Biochemist: The target is an HTH luxR-type domain-containing protein from Cytophagales, possibly just one domain of it: MKTLDYSSLMDHKIRRIIRQEEFRLSHIKHFQKLTPREKEIIELVIEGLSNKEIGEMLFISRCTVEQHRKNINRKLSIRNAMQLYSYALAFDLI

The starting nanobody, numbered sequentially along the chain: QVQLVESGGGLVQAEGSLRLSCLVSGDIFSTSTLGWYRQAPGKQREFVARIYRSGGIYYADSVRGRFTISKDNSKKTLYLQMGSLQPEDTAVYYCRLLGENIYWGQGTQVTVSS

Folding the sequences together gives this model.
């Protein structure tokens, strides 16, 4: 009988989808405060670029990148990369 | 209304090439970050390439050296030149525009046969 394997896989996929949507709904107001520049910086942070590399990509100083990252952290109420990744995944920044 | 319309997908043999186009309606083309994403059956959508408003270009590791992103502001068209295609590149390819909001195209199917 093969239904148990497919049922278990479907249950895992459904739970993941529900959790992602719950995160999106509870955090959308925070996400909506981000500027387009801040969204660009999040994408590059998730890709693993340094602040210097981000500045070179966007033609802004490293110090400006650092200030943007502080503002992002404040607007999203986050303190670490895992929380930032959760936002990026939920709001299509990766 | 901003609309993104992809074209240029199709069936191609391994090691072949395709050029995708994304026509963008609206004045925000030249002031937005543009990108290509793809989604293979049963997988999550993944980043392929971006061109930022600054002109900076970034590629996913899996396509670096094989794919080239470019744009033509006068035609409001984003391009993806895909070379050395492999079966693993088979996916629906989506154009994305990032501005105040995020806009997606409908997608175009690329199928690479062995």
């Amino acid at each position: 009988m093969k239904t148990l394997d497919y049922s278990s896989l479907m249950d895992h996929k459904i739970r993941r989808i529900i959790r992602q949507e719950e995160f999106r709904l509870s955090h959308i107001k925070h996400f909506q405060k981000l500027t387009p520049r801040e969204k660009e910086i999040i994408e590059l942070v998730i890709e693993g670029l340094s602040n210097k590399e981000i500045g070179e990509m966007l033609f802004i100083s490293r110090c400006t990148v650092e200030q943007h990252r502080k503002n992002i952290n404040r607007k999203l109420s986050i303190r670490n990369a895992m929380q930032l990744y959760s936002y990026a995944l939920a709001f299509d920044l990766i | 209304q901003v609309q993104l319309v992809e074209s240029g997908g199709g069936l191609v043999q391994a090691e072949g090439s395709l050029r995708l186009s994304c026509l963008v309606s609206g004045d925000i083309f030249s002031t937005s970050t543009l990108g290509w994403y793809r989604q293979a059956p049963g997988k999550q959508r993944e980043f392929v390439a971006r061109i930022y408003r600054s002109g900076g270009i970034y590629y996913a590791d899996s396509v670096r050296g094989r794919f080239t992103i470019s744009k033509d502001n006068s035609k409001k068209t984003l391009y993806l030149q895909m070379g050395s295609l492999q079966p693993e590149d088979t996916a629906v390819y989506y154009c994305r525009l990032l501005g105040e909001n995020i806009y997606w195209g409908q997608g175009t199917q690329v199928t690479v046969s062995s």

Structural biologist: The structures are computed rather than measured, as is every judgment of whether a change raises, lowers or preserves binding.

Biochemist: How do you rate Y52F/Y58N as a change to the nanobody's binding?

Structural biologist: Harmful, the prediction says. In CDR2, F52 still rests against the target's E40, L44, M57 and L58, as tyrosine does. Y58 lies across the target's E47, L49 and M57, but the smaller asparagine reaches only M57. That lost coverage may be the cost, though the missing hydroxyl at 52 could also matter.

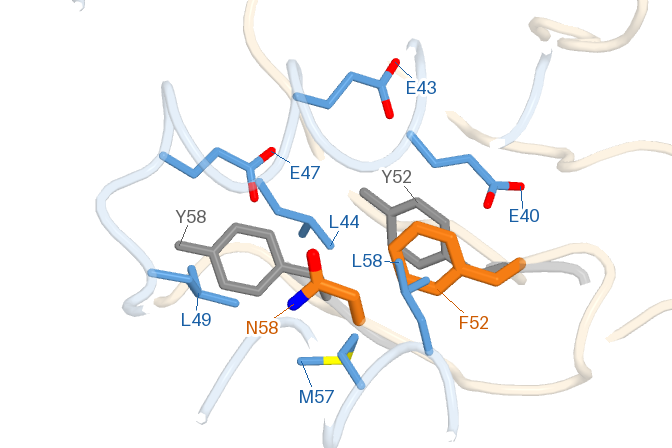
Y52F/Y58N near the target's E40, L44, E47, L49, M57 and L58, with old side chains gray, new ones orange and target residues blue. Throughout, dashed lines are the polar contacts of just the one model drawn; the text goes by what most predictions agree on, which may be fewer bonds.

Biochemist: Is Y58D/G99E an improvement or a regression from the starting design?

Structural biologist: A large predicted regression, with no reliable binding pose. Aspartate would replace the Y58 ring with a negative charge beside the target's E47, so repulsion is plausible. The glutamate adds more charge in CDR3, where G99 only grazes the target's P36 and K39.

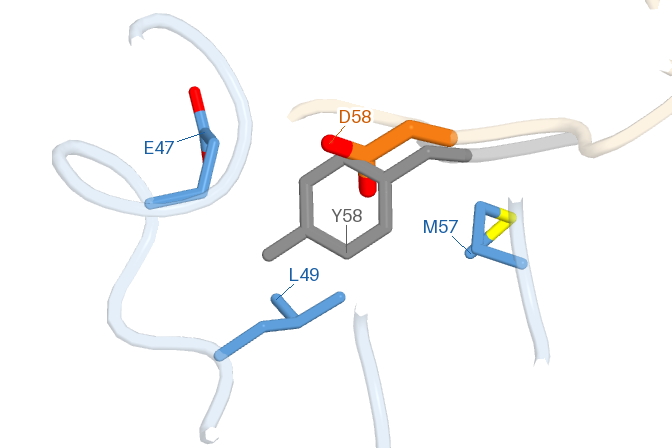
Y58D with the target's E47, L49 and M57.

Biochemist: What happens to binding with R96Y/L98K?

Structural biologist: It is predicted to deteriorate sharply, and the model cannot place the nanobody with confidence. In CDR3, R96 forms a salt bridge with the target's E43 and a hydrogen bond to its D92 backbone, while L98 leans on its K39 and E40. Tyrosine cannot make that salt bridge, and lysine would bring a like charge toward K39.

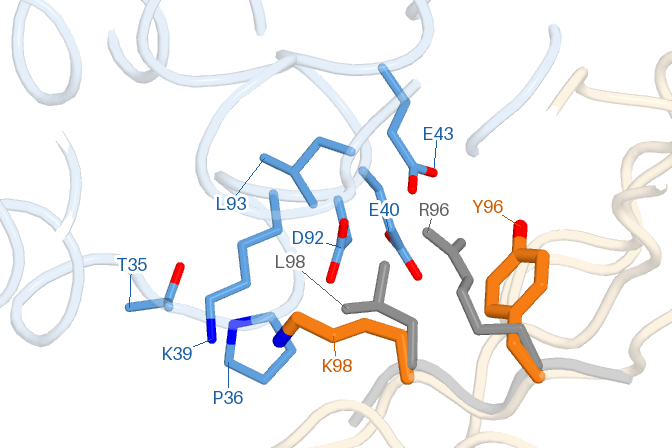
R96Y/L98K laid onto the earlier design's pose, with the target's K39, E40, E43 and D92.

Biochemist: Would I regret ordering Y52H/R53H?

Structural biologist: Probably; predicted binding is far worse, and no dependable pose emerges. Replacing R53 should ease a like-charge encounter with the target's R37. But histidine at 52 is smaller and more polar than tyrosine, and may suit the target's greasy L44, M57 and L58 poorly.

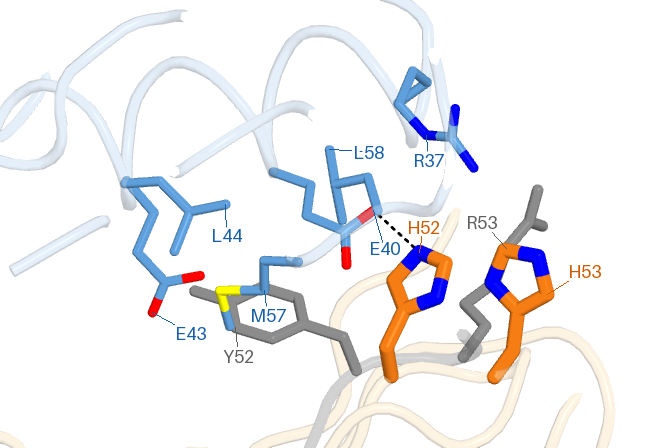
Y52H/R53H with the target's R37, E40, L44, M57 and L58.

Biochemist: Sort R50K/Y52N: stronger binder, weaker binder or no change?

Structural biologist: Much weaker, by prediction, with the placement uncertain. R50 in CDR2 forms salt bridges with both E43 and E47 of the target. Lysine keeps the charge but lacks the broad guanidinium group that can span two partners, while asparagine removes the ring at 52. Either could be responsible.

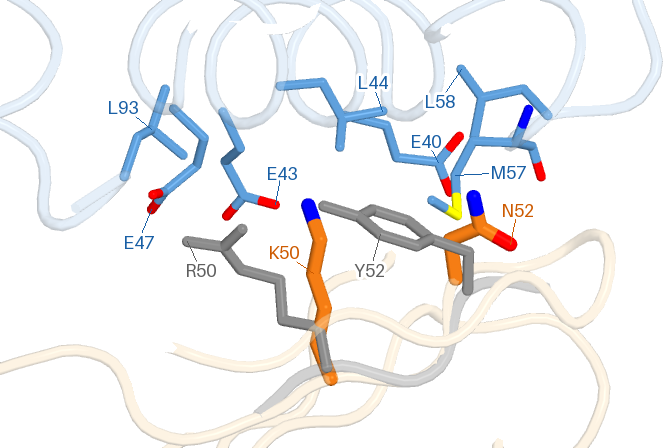
R50K/Y52N laid onto the earlier design's pose, with the target's E40, E43, L44, E47, M57 and L58.

Biochemist: Your rating for Y52W/R53N?

Structural biologist: Most likely harmful to binding. Tryptophan keeps tyrosine's partners, and N53 has no steady contact, ending the encounter with the target's R37. The nanobody's R96, I102 and W104 gain contacts with the target's L93, F31 and D92, respectively, but its S54 loses a hydrogen bond to the target's M57 backbone and contact with L58. The bigger ring may be nudging CDR2 aside.

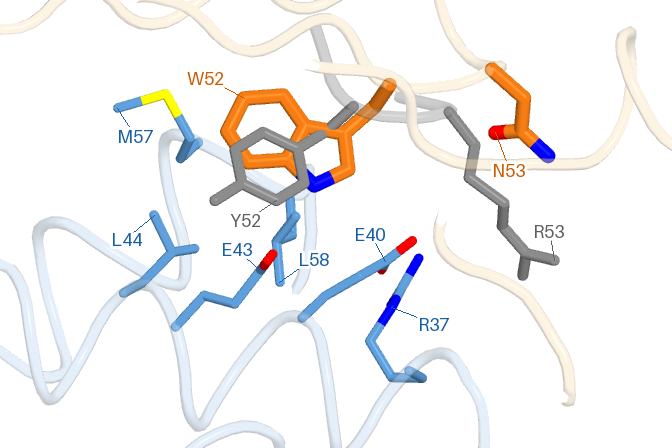
Y52W/R53N with the target's R37, E40, L44, M57 and L58.

Biochemist: Does Y52A/R53K improve on the starting design or fall behind it?

Structural biologist: It falls far behind in predicted binding, without a credible pose. Lysine retains the positive charge near the target's R37, and alanine leaves just a methyl group to cover its E40, L44, M57 and L58. I suspect that gap matters most.

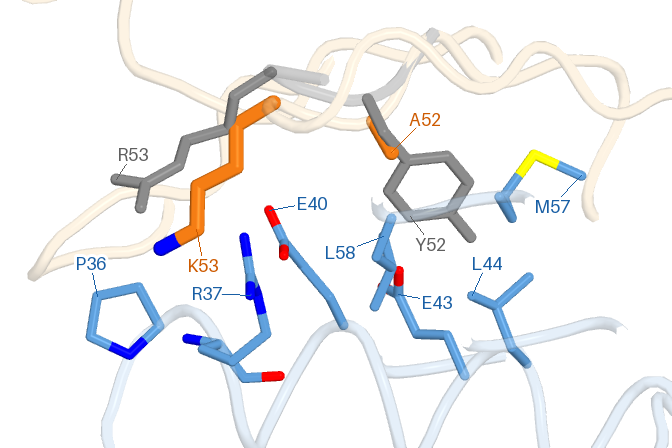
Y52A/R53K laid onto the earlier design's pose, with the target's R37, E40, L44, M57 and L58.

Biochemist: What does G56S/G99F do to binding?

Structural biologist: Binding probably deteriorates. G56 in CDR2 only brushes the target's M57, whereas serine presses against it and hydrogen-bonds to its backbone. The nanobody's R53 also gains a salt bridge with the target's E40, while F99 hardly reaches P36. These contacts don't explain the decline; perhaps a loop needs glycine's flexibility.

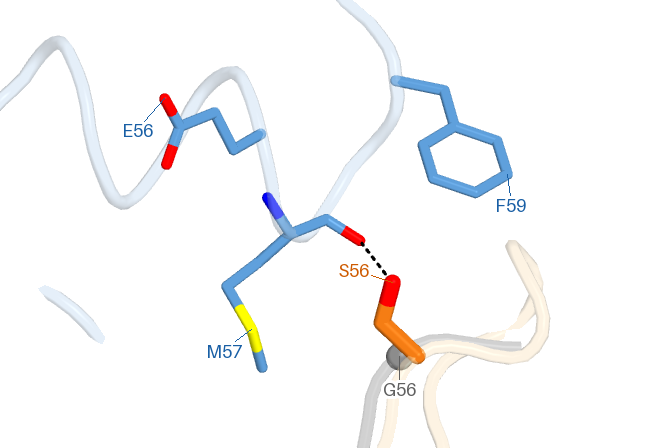
G56S with the target's E56, M57 and F59.

Biochemist: Is R96K/G99S something I'd regret ordering?

Structural biologist: No, it is predicted to improve binding and becomes the current lead. K96 keeps the salt bridge with the target's E43, moves its backbone hydrogen bond from D92 to L93, and rests against L93. S99, like glycine, only skims the target.

The nanobody's I102 now meets the target's F31, and its framework W104 gains a hydrogen bond to the D92 backbone and contact with I94. In CDR2, R53 leaves the target's R37, and S54 loses its links to M57 and L58. A closer fit at the target's C-terminus may help, though similar shifts accompany the decline with Y52W/R53N.

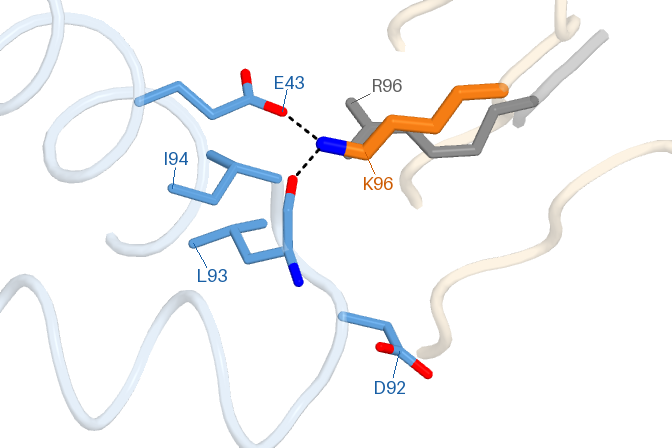
R96K with the target's E43, D92, L93 and I94.

Biochemist: Which bin for I57F/L98G: stronger, weaker or unchanged?

Structural biologist: Much weaker than the current lead, as predicted, with no trustworthy pose. The nanobody's I57 scarcely meets the target's M57, so it has little contact to lose. Glycine at 98, however, removes the side chain lying against the target's K39 and E40, and may also loosen CDR3.

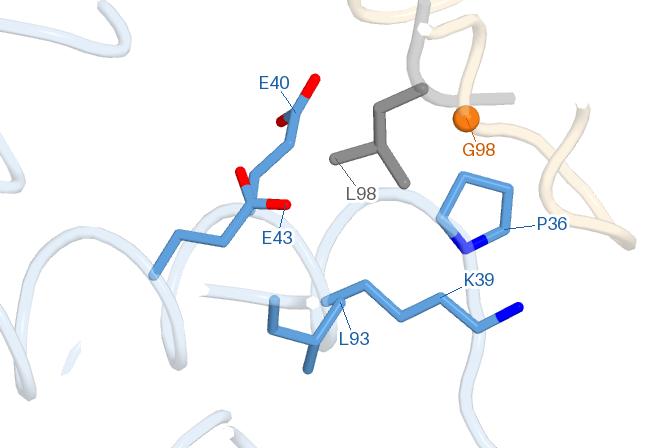
L98G with the target's P36, K39, E40, E43 and L93.

Biochemist: How would you rate Y52I/G55M?

Structural biologist: Very harmful to predicted binding, and the pose is unresolved. Isoleucine is hydrophobic, but its branched shape may not replace a flat ring against the target's L44, M57 and L58. Methionine also adds bulk in CDR2, where G55 just grazes the target's F59.

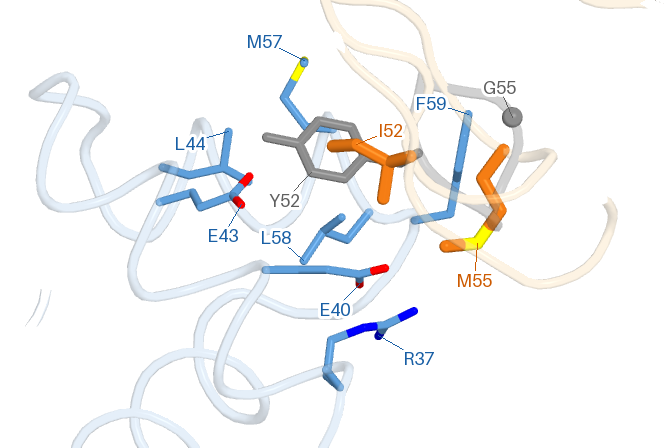
Y52I/G55M with the target's E40, L44, M57, L58 and F59.

Biochemist: Is I57M/K96Y an improvement or a regression from the current lead?

Structural biologist: A severe predicted regression, with no convincing placement. The nanobody's position 57 is marginal to the interface, whereas K96 engages the target's E43 and L93. Both candidates with tyrosine at 96 fare badly, suggesting that the positive charge matters, although each carries another change.

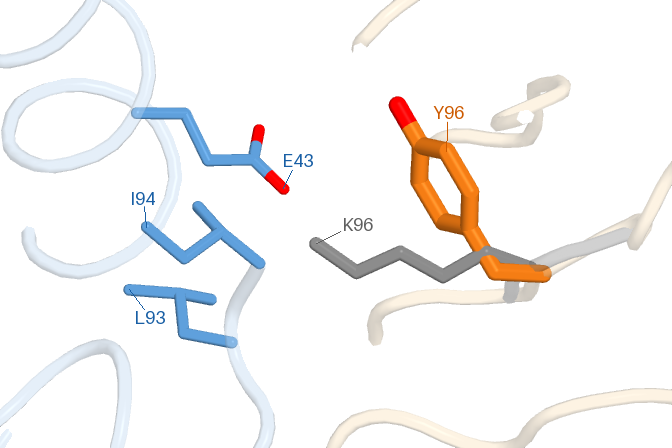
K96Y laid onto the earlier design's pose, with the target's E43, L93 and I94.

Biochemist: What happens to binding with S54N/I57A?

Structural biologist: It probably improves, and this candidate becomes the current lead. N54 sits against the target's F59 just as serine does, and A57, like isoleucine, makes only glancing contact with the target's M57. The contacts offer no explanation for the gain.

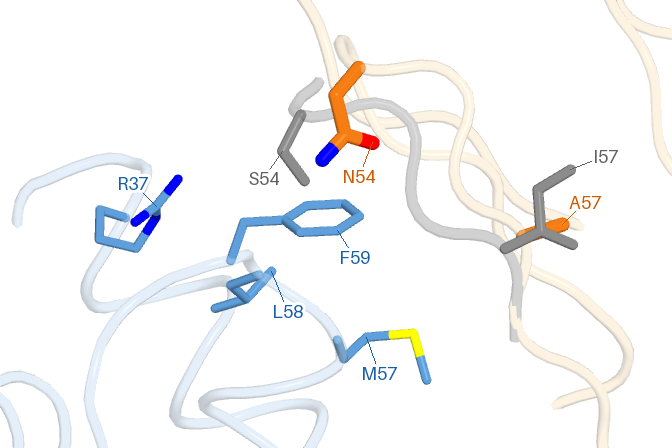
S54N/I57A with the target's M57, L58 and F59.

Biochemist: Would I regret ordering S99W/E100I?

Structural biologist: Probably; computed binding gets much worse. Despite its size, W99 only skims the target's P36 and K39, as serine does. I100 preserves the hydrogen bond from its backbone to the target's K39 but loses glutamate's contact with P36. A new salt bridge between framework R45 and the target's D92 evidently does not compensate.

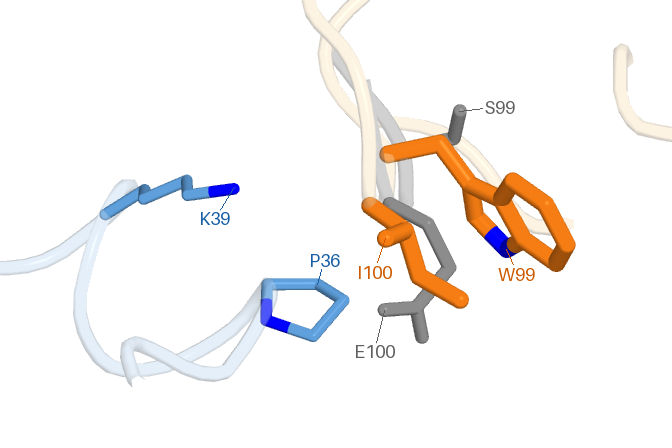
S99W/E100I with the target's P36 and K39.

Biochemist: Sort Y58G/E100T: stronger, weaker or no change?

Structural biologist: A far weaker predicted binder, with no pose I can rely on. In the current lead, Y58 covers the target's L44, E47, L49 and M57, and glycine offers nothing in its place. Threonine at 100 may also be too short to reach the target's P36.

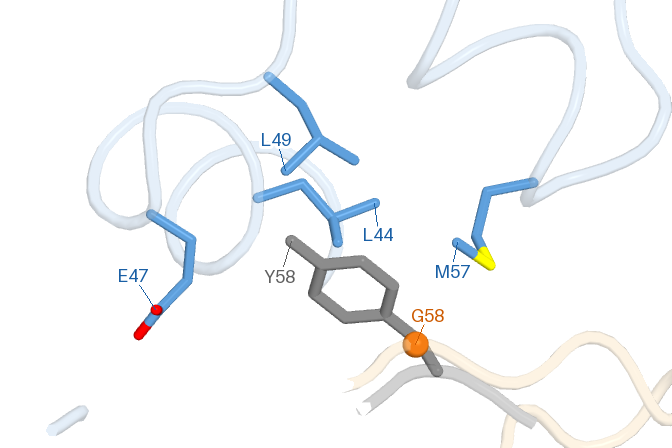
Y58G with the target's L44, E47, L49 and M57.

Biochemist: Rate T33A/Y52L for me.

Structural biologist: Very harmful to binding, most likely. T33 in CDR1 nestles against the target's E40 and hydrogen-bonds to it; alanine hardly reaches it. L52 retains the target's E40, M57 and L58 but loses L44. The nanobody's R50 picks up L44, and its R53 gains P36 and a salt bridge with E40, apparently without replacing what the hydroxyl and ring provide.

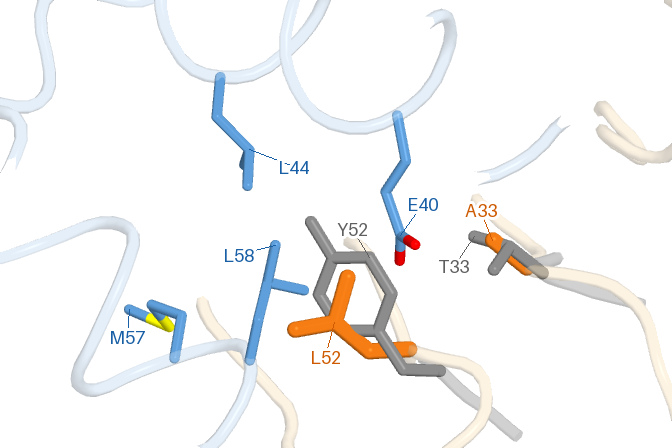
T33A/Y52L with the target's E40, L44, M57 and L58.

Biochemist: Is Y58R/E100W a step forward or back from the current lead?

Structural biologist: Forward, by prediction, so it becomes the current lead. R58 gives up tyrosine's contact with the target's L44 but forms a salt bridge with E47, and is long enough to stay against L49 and M57. W100 keeps the hydrogen bond from its backbone to the target's K39 and extends its reach from P36 to L34 and T35.

Nearby, the nanobody's L98 trades the target's E40 for P36 and E43, and the S99 backbone hydrogen-bonds to K39. Better charge pairing and wider coverage could both contribute.

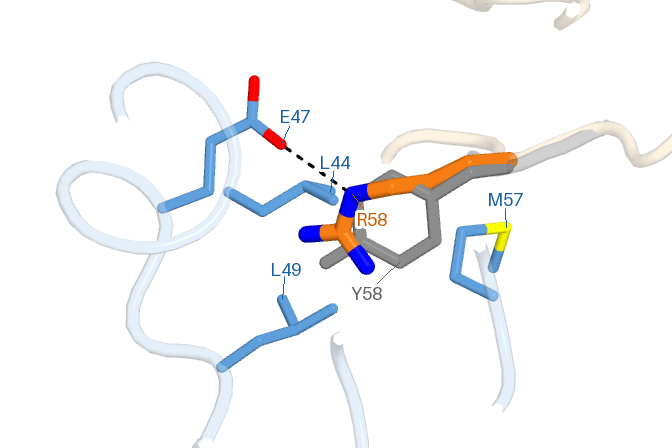
Y58R with the target's L44, E47, L49 and M57.

Biochemist: What does R50N/S99Q do to binding?

Structural biologist: It probably deteriorates. N50 makes a hydrogen bond to the target's E43 in place of arginine's salt bridges with E43 and E47. Framework F47 also loses contact with the target's E47, and R58 loses its salt bridge there, so R50 may help organize that cluster. Q99, meanwhile, lacks the backbone hydrogen bond that S99 makes to the target's K39.

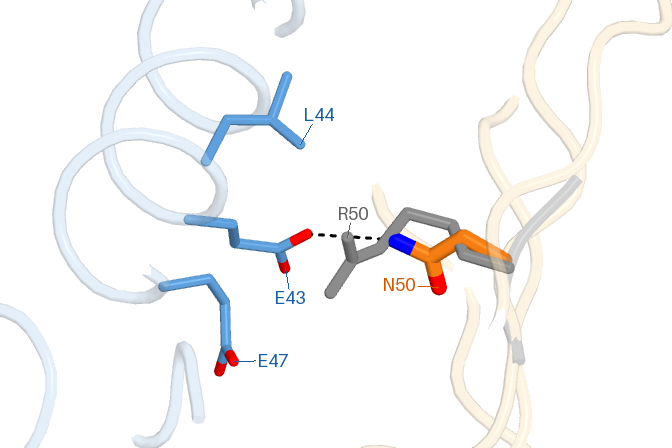
R50N with the target's E43, L44 and E47.

Biochemist: Which design comes out best overall?

Structural biologist: The one carrying S54N/I57A/Y58R/R96K/G99S/E100W. Its predicted binding is far better than the starting design's, and its modelled interface is confident: QVQLVESGGGLVQAEGSLRLSCLVSGDIFSTSTLGWYRQAPGKQREFVARIYRNGGARYADSVRGRFTISKDNSKKTLYLQMGSLQPEDTAVYYCKLLSWNIYWGQGTQVTVSS

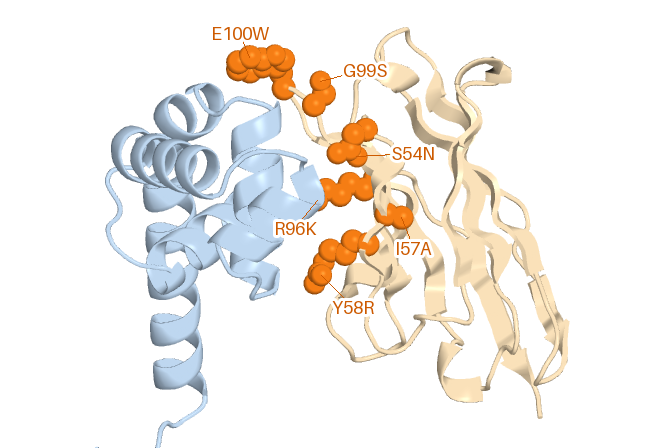
The whole final complex, with the target pale blue, the nanobody pale orange and side chains that differ from the start as orange spheres.

Biochemist: What does this target want from a binder?

Structural biologist: The predictions favor positive side chains facing its acidic helix: the nanobody's R50 and K96 at the target's E43, R50 and R58 at E47, plus T33's hydroxyl at E40. They favor tyrosine at 52 over the target's L44, M57 and L58, and a long side chain at 58 reaching L49 and M57. In that final model, the nanobody's N54 also hydrogen-bonds to the target's M57 backbone.

In CDR3, they favor leucine at 98, a small residue at 99 and tryptophan at 100, around the target's L34, T35, P36 and K39. The nanobody's I102 and W104 complete the interface at the target's F31 and C-terminus.

They argue against replacing Y52 or R50, short or acidic residues at 58, tyrosine at 96, lysine or glycine at 98, and bulk at 99. Since every candidate pairs two changes, each single-position preference remains an inference.